Editing a helical minibinder against a DUF985 protein

The site on this DUF985 domain-containing protein from leotiomyceta poses a mixed chemical problem. Acidic side chains lie among aromatic rings and loops rich in proline and glycine, so a binder must cover nonpolar surface while accommodating charges and exposed backbone. All structures and binding effects here are computed predictions, not experimental results.

Target sequence: MKKSSSIWFAISLLRVSASHGDGPSAQDVIDRLHLEPNPEKGYYRQTFEDAGNLNNRSYSTAIYYLLEGEVGPSYWHRVVDAVEIWHYYAGAPLQLDLSWNNGTATEHKFLGNNIFGNQSPQVIIEKGRWQRATSLGTWTLVGTTVAPGFSEEGFELPGPGFEPNNGR

Starting binder, 85 residues in three helices: MEEEEDEDDEEEDKEEFLKRIKEIYEELEEMLEGMDLSPAKKKRMYMFLRIMYKSFTKYAPKYGIDADEWEEFEEEFLELAKKLQ

Co-folded model of the target and the binder:
């Protein structure tokens, strides 16, 4: 998708009609859960922010996150000062690529419900570890929890061209 | 000459990084001229603009971008930020 690499285009994207053929489309899920575009690609909505806090930082936050397979991998990003936990909810399995950006190999984990195969319904991402996601089908719906809660200060999103270990 | 090959790759990475930042800013400016954005969407876009600018600033030196080259992008960020407030 030519302009799909634009972060702003993704943030502003009006619904692209998807067929209501053999099951719910990504747009059906977006509409049902009131999801909004996410700059790292995909769609999200914050569903929880703990009223408890320390120094004006919530103890935890949680979101729904939906990613379509056709948009390819999300942009690389990291949460410097909090752990993030991904929970599979519905749709296709999702590949998480995890990197320390220190020359060690990128790790690949599969989020999904096939617990008797190579998938886990839960993946924990350490503070400061770079991450990106790829839906392995039409769409994947997950939840993520960040603890302590999401903070603009701790979130890094260098843009579409950034890749850990220089990508090469 | 491995050092020359590494320098060529680094110069290409620098040019690509700067091009993508310029494209991001230009597309945002075009959208702001063409769309009537709700206050909630402006607030969210401004938060992400801040996040991206902070990230760009942190990673620009990795690509050999000096302060003079970066000043132009800082001016563009500040102008865009005014439009999102």

Each step edits the parent, the best design so far. Edited residues belong to the binder, and the residues they touch belong to the target.

1. M47R+S55W changes helix 2, where M47 rests against target E152 and S55 meets P158 and hydrogen-bonds to the L157 backbone. The pair is likely a setback. No reliable pose emerges. Tryptophan may be too large for a position so near the target backbone, though the arginine could also contribute.

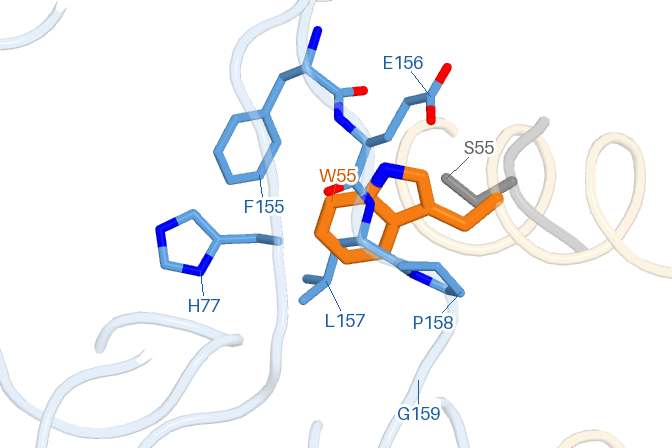
S55W laid onto the parent's pose near target F155 to G159, with the old side chain gray, the new one orange and target residues blue. Throughout, dashed lines are the polar contacts of just the one model drawn; only those that persist from model to model count as bonds in the text.

2. S55G+E69D removes the same serine's side chain and shortens E69, which has no lasting target contact from helix 3. Evaluated by the model, this neither helps nor hurts binding. G55 only grazes L157 and P158. The pose shifts, with binder I24 leaving target W8 while binder M31 reaches P37 and F56 reaches G159, so gains may offset losses.

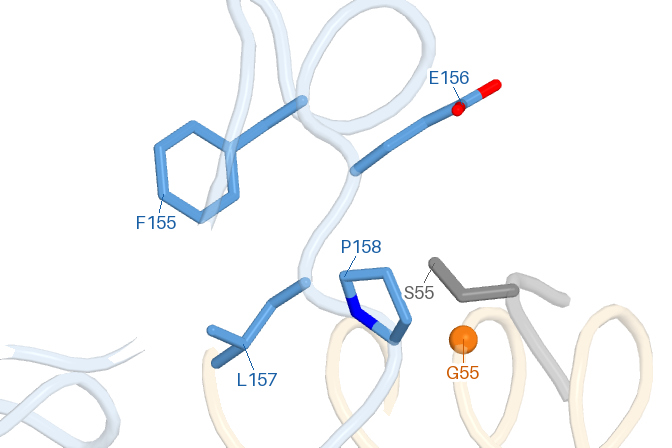
S55G beside target F155, E156, L157 and P158.

3. R44W+M52V edits helix 2. R44 forms a salt bridge with target E36 and lies against target Y44, while M52 touches I7, W8 and L157. Honestly, the mutant looks like a step backward in the prediction. Its placement is uncertain. Tryptophan cannot replace the charge pairing, and valine has less reach than methionine; either could matter.

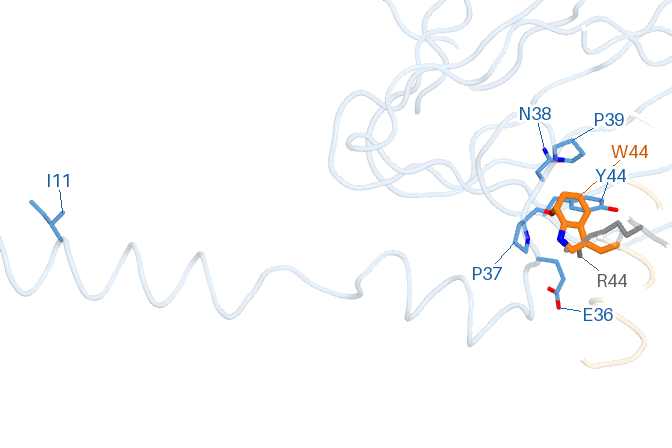
R44W near target I11, E36 to P39 and Y44.

4. F48M+L49T alters neighbors in helix 2, where F48 contacts target I11 and P39, and L49 contacts W8. The modelled interaction loses much strength against the parent. No dependable pose is found. Giving up a ring and making its neighbor polar plausibly weakens this helix's nonpolar face.

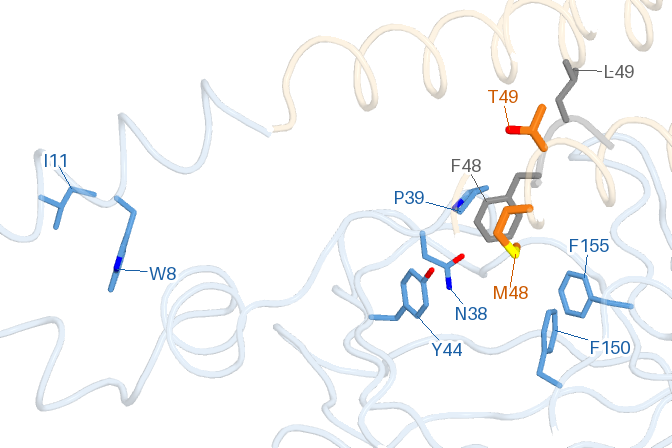
F48M+L49T near target W8, I11, P39, Y44 and F155.

5. F56A+F73M replaces F56 in helix 2, which leans on target P158, and F73 in helix 3, which has no regular target partner. Taken together, the edits appear to favor predicted binding strongly, and the variant becomes the parent. A56 hardly reaches P158 and M73 makes no lasting contact, but the pose shifts. Binder S55 now nestles against E156 and L157, and binder I24 trades W8 for P160. Less bulk may let helix 2 settle closer to this target loop, although neither edit is tested alone.

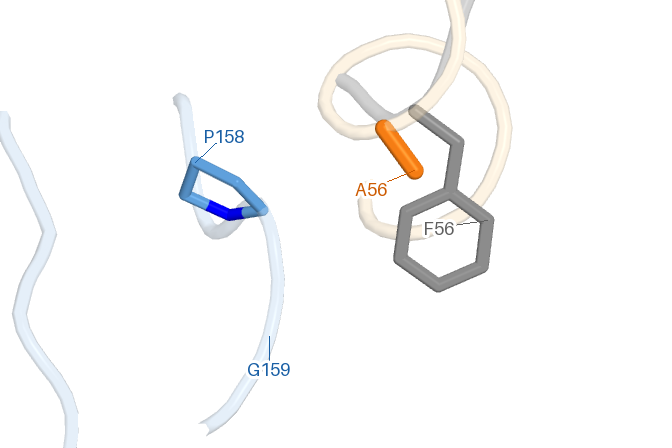
F56A beside target P158 and G159.

6. S55G+F77Y removes the serine, now touching target E156 through P158 and bonded to the L157 backbone, and adds a hydroxyl to F77, a helix 3 residue off the interface. Per the model, this probably lowers affinity. G55 just brushes P158, and binder R50 loses its packing against E152. The serine may matter more in this pose than in step 2, but the tyrosine clouds that comparison.

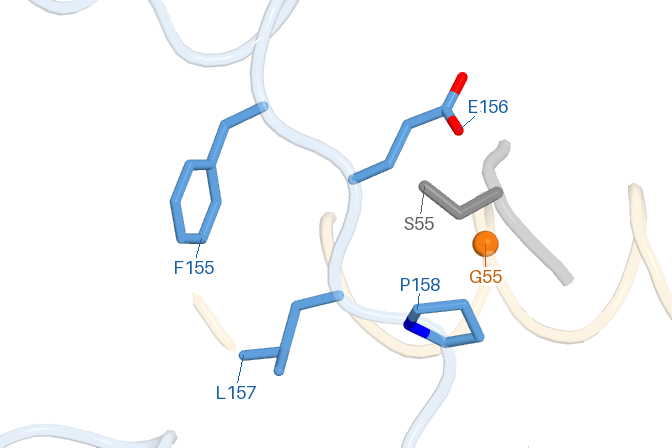
S55G with target F155 through P158.

7. K62P+Y63E changes the loop between helices 2 and 3. K62 hydrogen-bonds to the backbone of target E163, and Y63 lies against F162. The pair is likely an improvement and is carried forward in the parent. Both new residues merely skim the target. In the shifted pose, however, binder I65 covers P158 and F162, and binder D66 bonds backbone to backbone with G161, while helix 1 releases P160 and G161. Proline's rigidity and removal of the tyrosine ring may reshape the loop so that its later residues fit.

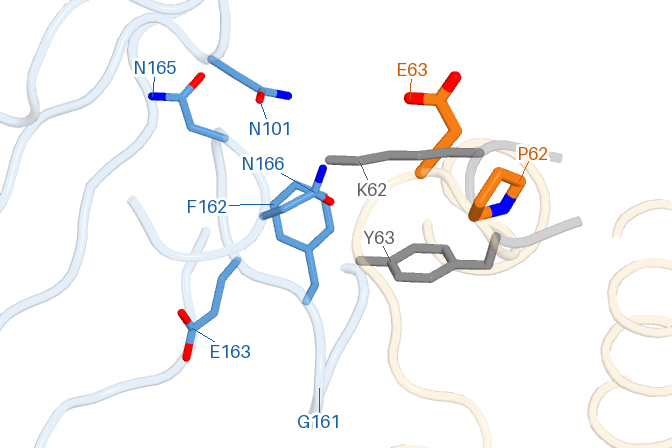
K62P+Y63E near target G161, F162, E163 and N166.

8. E4D+A81V edits helices 1 and 3 at positions that make no consistent target contact. When evaluated, it hurts predicted binding badly. The new residues also stay clear, yet binder D66 and W70 lose hydrogen bonds to the backbones of G161 and P158. Direct contacts do not explain this. Valine, branched and less suited to helices than alanine, might disturb helix 3.

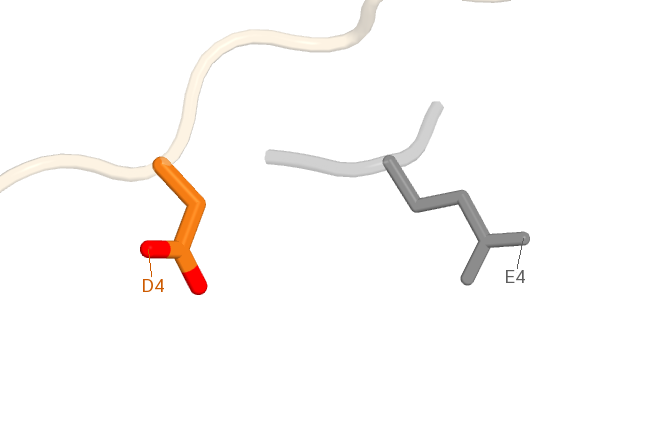
E4D with the old binder laid onto the new pose and no target residue near enough to draw.

9. F48H+I65V changes the ring against target P39 and trims the loop isoleucine covering P158 and F162. In the model, the mutant looks like a step backward. H48 keeps P39 and adds a hydrogen bond to target Y44, but V65 loses contact, and binder D66 lets go of G161. The new bond apparently cannot make up for the loosened loop.

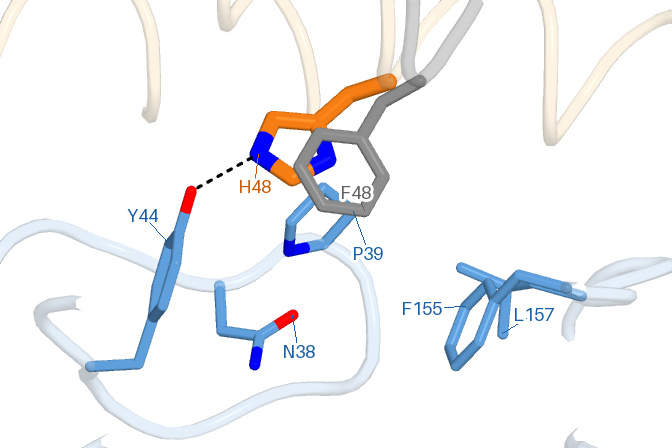
F48H near target N38, P39, Y44, F155 and L157.

10. I51L+M73K edits I51 in helix 2, against target E152 and F155, and M73 in helix 3, now against P160. The computed interaction is far weaker than the parent's. L51 keeps the same partners. K73 moves to G159 and bonds to the P158 backbone, while binder I65 loses F162 and binder D66 and E69 lose contacts with G161. A charge at 73 may unsettle this snug region, though leucine's different shape could contribute.

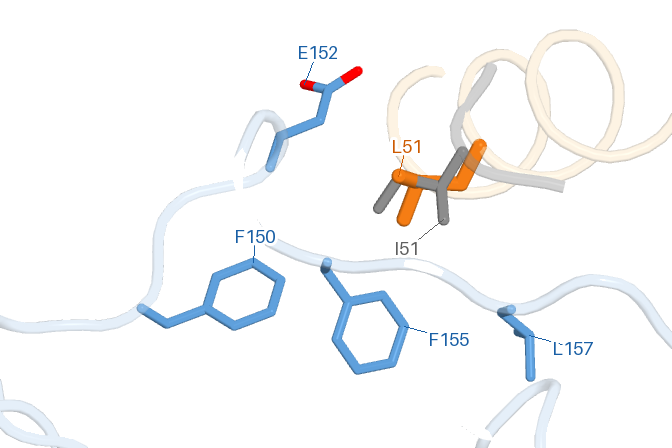
I51L near target F150, E152, F155 and L157.

11. Y59H+L80F replaces Y59 in helix 2, which hydrogen-bonds to target R78 and E156 and touches W130, P158 and F162. It also enlarges L80 in helix 3, which spans P37 through P39. This combination appears to disfavor binding in the model. F80 retains its partners, and H59 keeps most but loses R78. The salt bridge from binder K41 to E36 also disappears. Histidine may be too short to link both charged residues.

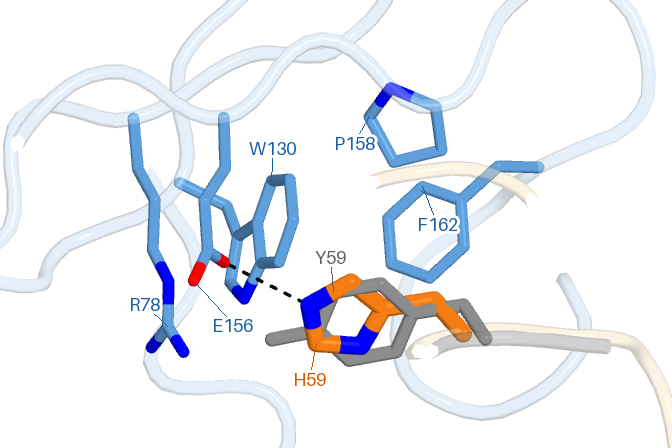
Y59H among target R78, W130, E156, P158 and F162.

12. G64L+D66N edits loop residues whose backbones hydrogen-bond to those of target E163 and G161, respectively. Per the model, affinity probably falls. Both positions lose contact, and binder I65 leaves P158 and F162. Backbone bonds depend on loop shape, and leucine may be unable to adopt a turn that glycine allows.

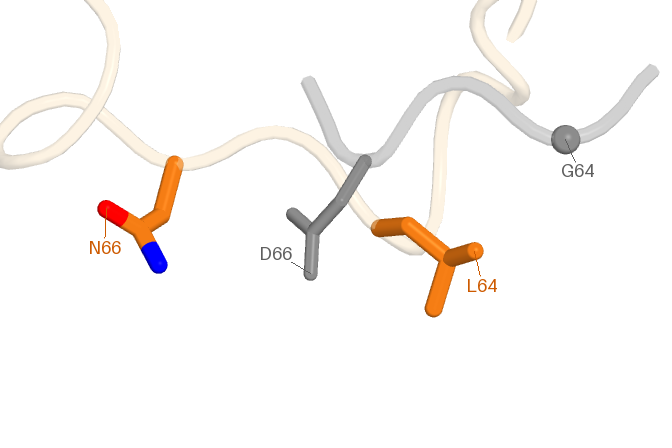
G64L+D66N with the old binder laid onto the new pose and no target residue within drawing range.

13. P62L+W70V replaces the loop proline, which grazes target N166, and W70 in helix 3, which lies over G159 and P160 and bonds to the P158 backbone. This is likely a setback. Neither replacement holds onto the target, and binder D66 loses its G161 bond. Valine lacks tryptophan's broad ring and NH donor, and the loop may also slacken without proline.

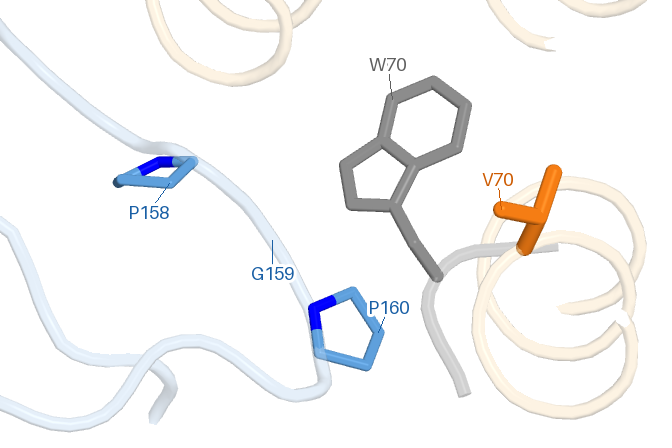
W70V beside target P158, G159 and P160.

14. S55G+D66T changes the serine bonded to the target L157 backbone and the aspartate whose backbone pairs with G161. Evaluation predicts that it hurts binding severely. G55 scarcely touches the target and T66 disengages. Binder M52 loses L157 and binder W70 loses its P158 bond. Weakening both ends of the grip on this target loop may outweigh new bonds from binder K54 to the E152 and E153 backbones.

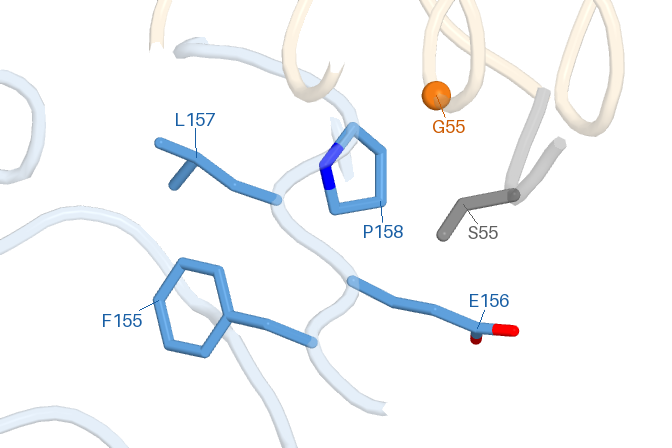
S55G alongside target F155 to P158.

15. S55G+E76K removes the serine lying along target E156 through P158 and reverses the charge of E76 in helix 3, which hydrogen-bonds to target Y75. Honestly, the modelled mutant looks like a long step backward. Both replacements make only glancing contact, and binder I65 slips off P158 and F162. Lysine cannot accept a hydrogen bond as glutamate does, which may compound the missing serine.

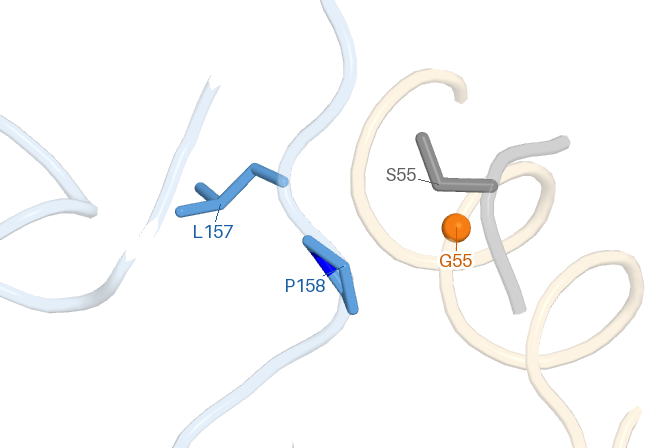
S55G near target L157 and P158, with the old binder laid onto the new pose.

16. E69F+L84D edits helix 3, where E69 now bonds to the backbone of target G161 and L84 rests against E36 and P37. The predicted interaction loses considerable strength against the parent. F69 touches P160 and G161 without that bond. D84 comes away, and binder K41 loses its E36 salt bridge. Aspartate near acidic E36 plausibly replaces packing with repulsion.

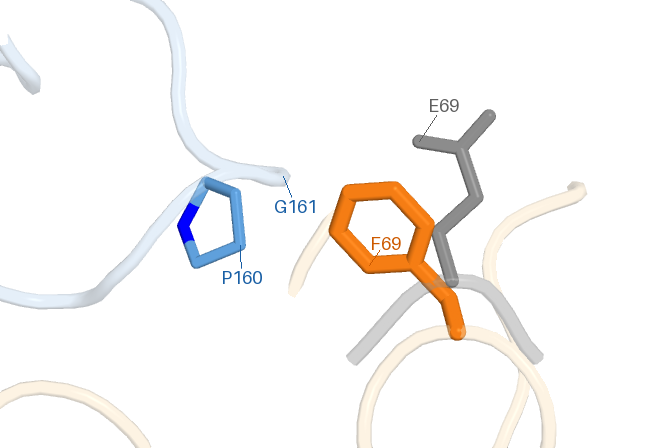
E69F near target P160 and G161, with the old binder laid onto the new pose.

17. F48M+I65E changes the ring against target P39 and the isoleucine over P158 and F162. Together, these appear to disfavor modelled binding sharply. M48 still reaches P39, but E65 disengages, and binder D66 and W70 lose their bonds to the target backbone. A carboxylate probably suits this nonpolar patch poorly, though position 48 has never been changed without a predicted loss either.

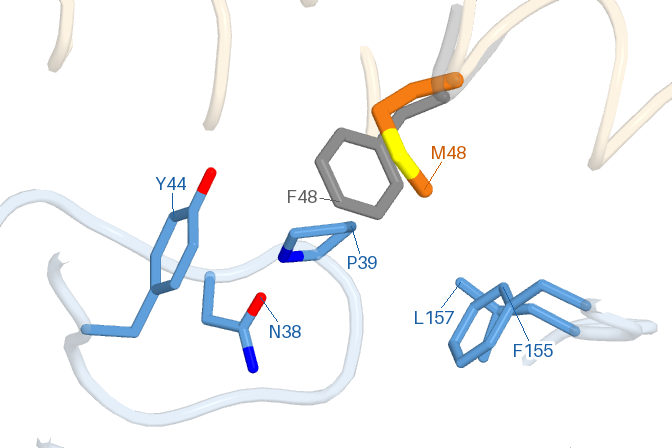
F48M near target N38, P39, Y44, F155 and L157.

18. S55G+A56G removes the serine bonded to target L157 and the neighboring alanine that brushes P158. Per the model, affinity probably drops steeply. The binder cannot be placed with confidence. Consecutive glycines may destabilize helix 2 just where it meets the target.

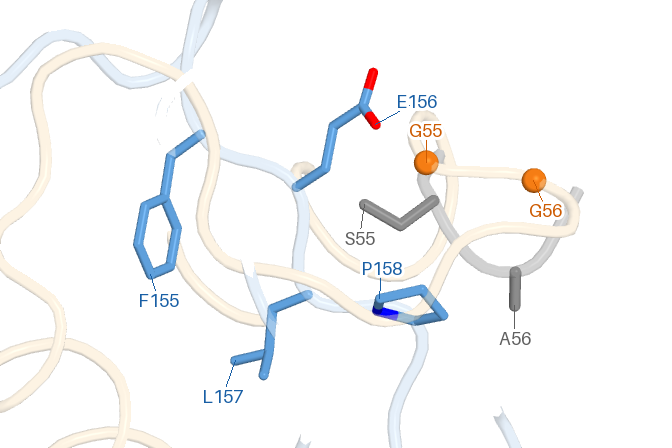
S55G+A56G laid onto the parent's pose near target F155 through P158.

The best design comes from step 7 and carries F56A+K62P+Y63E+F73M. It is predicted to bind far better than the start, with a confidently modelled interface.

Final binder: MEEEEDEDDEEEDKEEFLKRIKEIYEELEEMLEGMDLSPAKKKRMYMFLRIMYKSATKYAPPEGIDADEWEEMEEEFLELAKKLQ

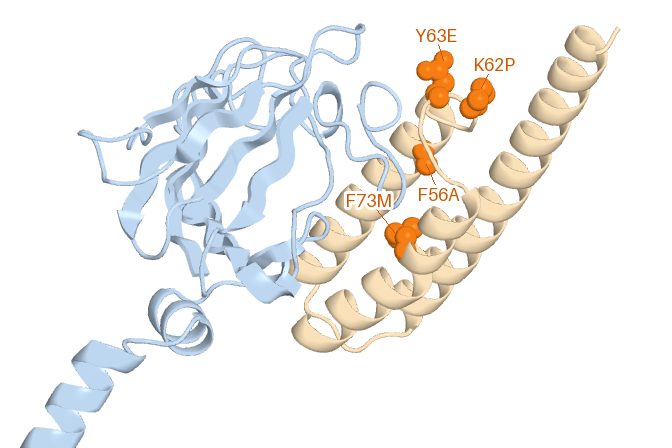
The whole final complex, with the target pale blue, the binder pale orange and side chains differing from the start as orange spheres.

Because edits come in pairs, individual preferences remain inferences. The predictions favor a binder that follows target E156 through E163 closely. Helix 2 supplies a small hydrogen-bonding serine at 55, alanine at 56 and a tyrosine at 59 long enough to reach target R78 and E156. The binder loop pairs proline at 62 with glutamate at 63, uses G64 and D66 for backbone bonds, and needs a sizable nonpolar residue at 65. Helix 3 adds W70's ring and donor, uncharged M73, and hydrogen-bond acceptors E69 and E76.

Around that core, the predictions favor nonpolar binder residues F48, L80 and L84 along target E36 through P39, and I51 and M52 against F155 and L157. Positive binder residues complement the target's acids: K41 and R44 meet E36, R50 meets E152, and K58 meets E156. The changes to avoid are glycine or great bulk at 55, charge at 65, 73 or 84, shorter side chains at 59, 65 or 70, and anything that pulls the binder loop away from the target backbone.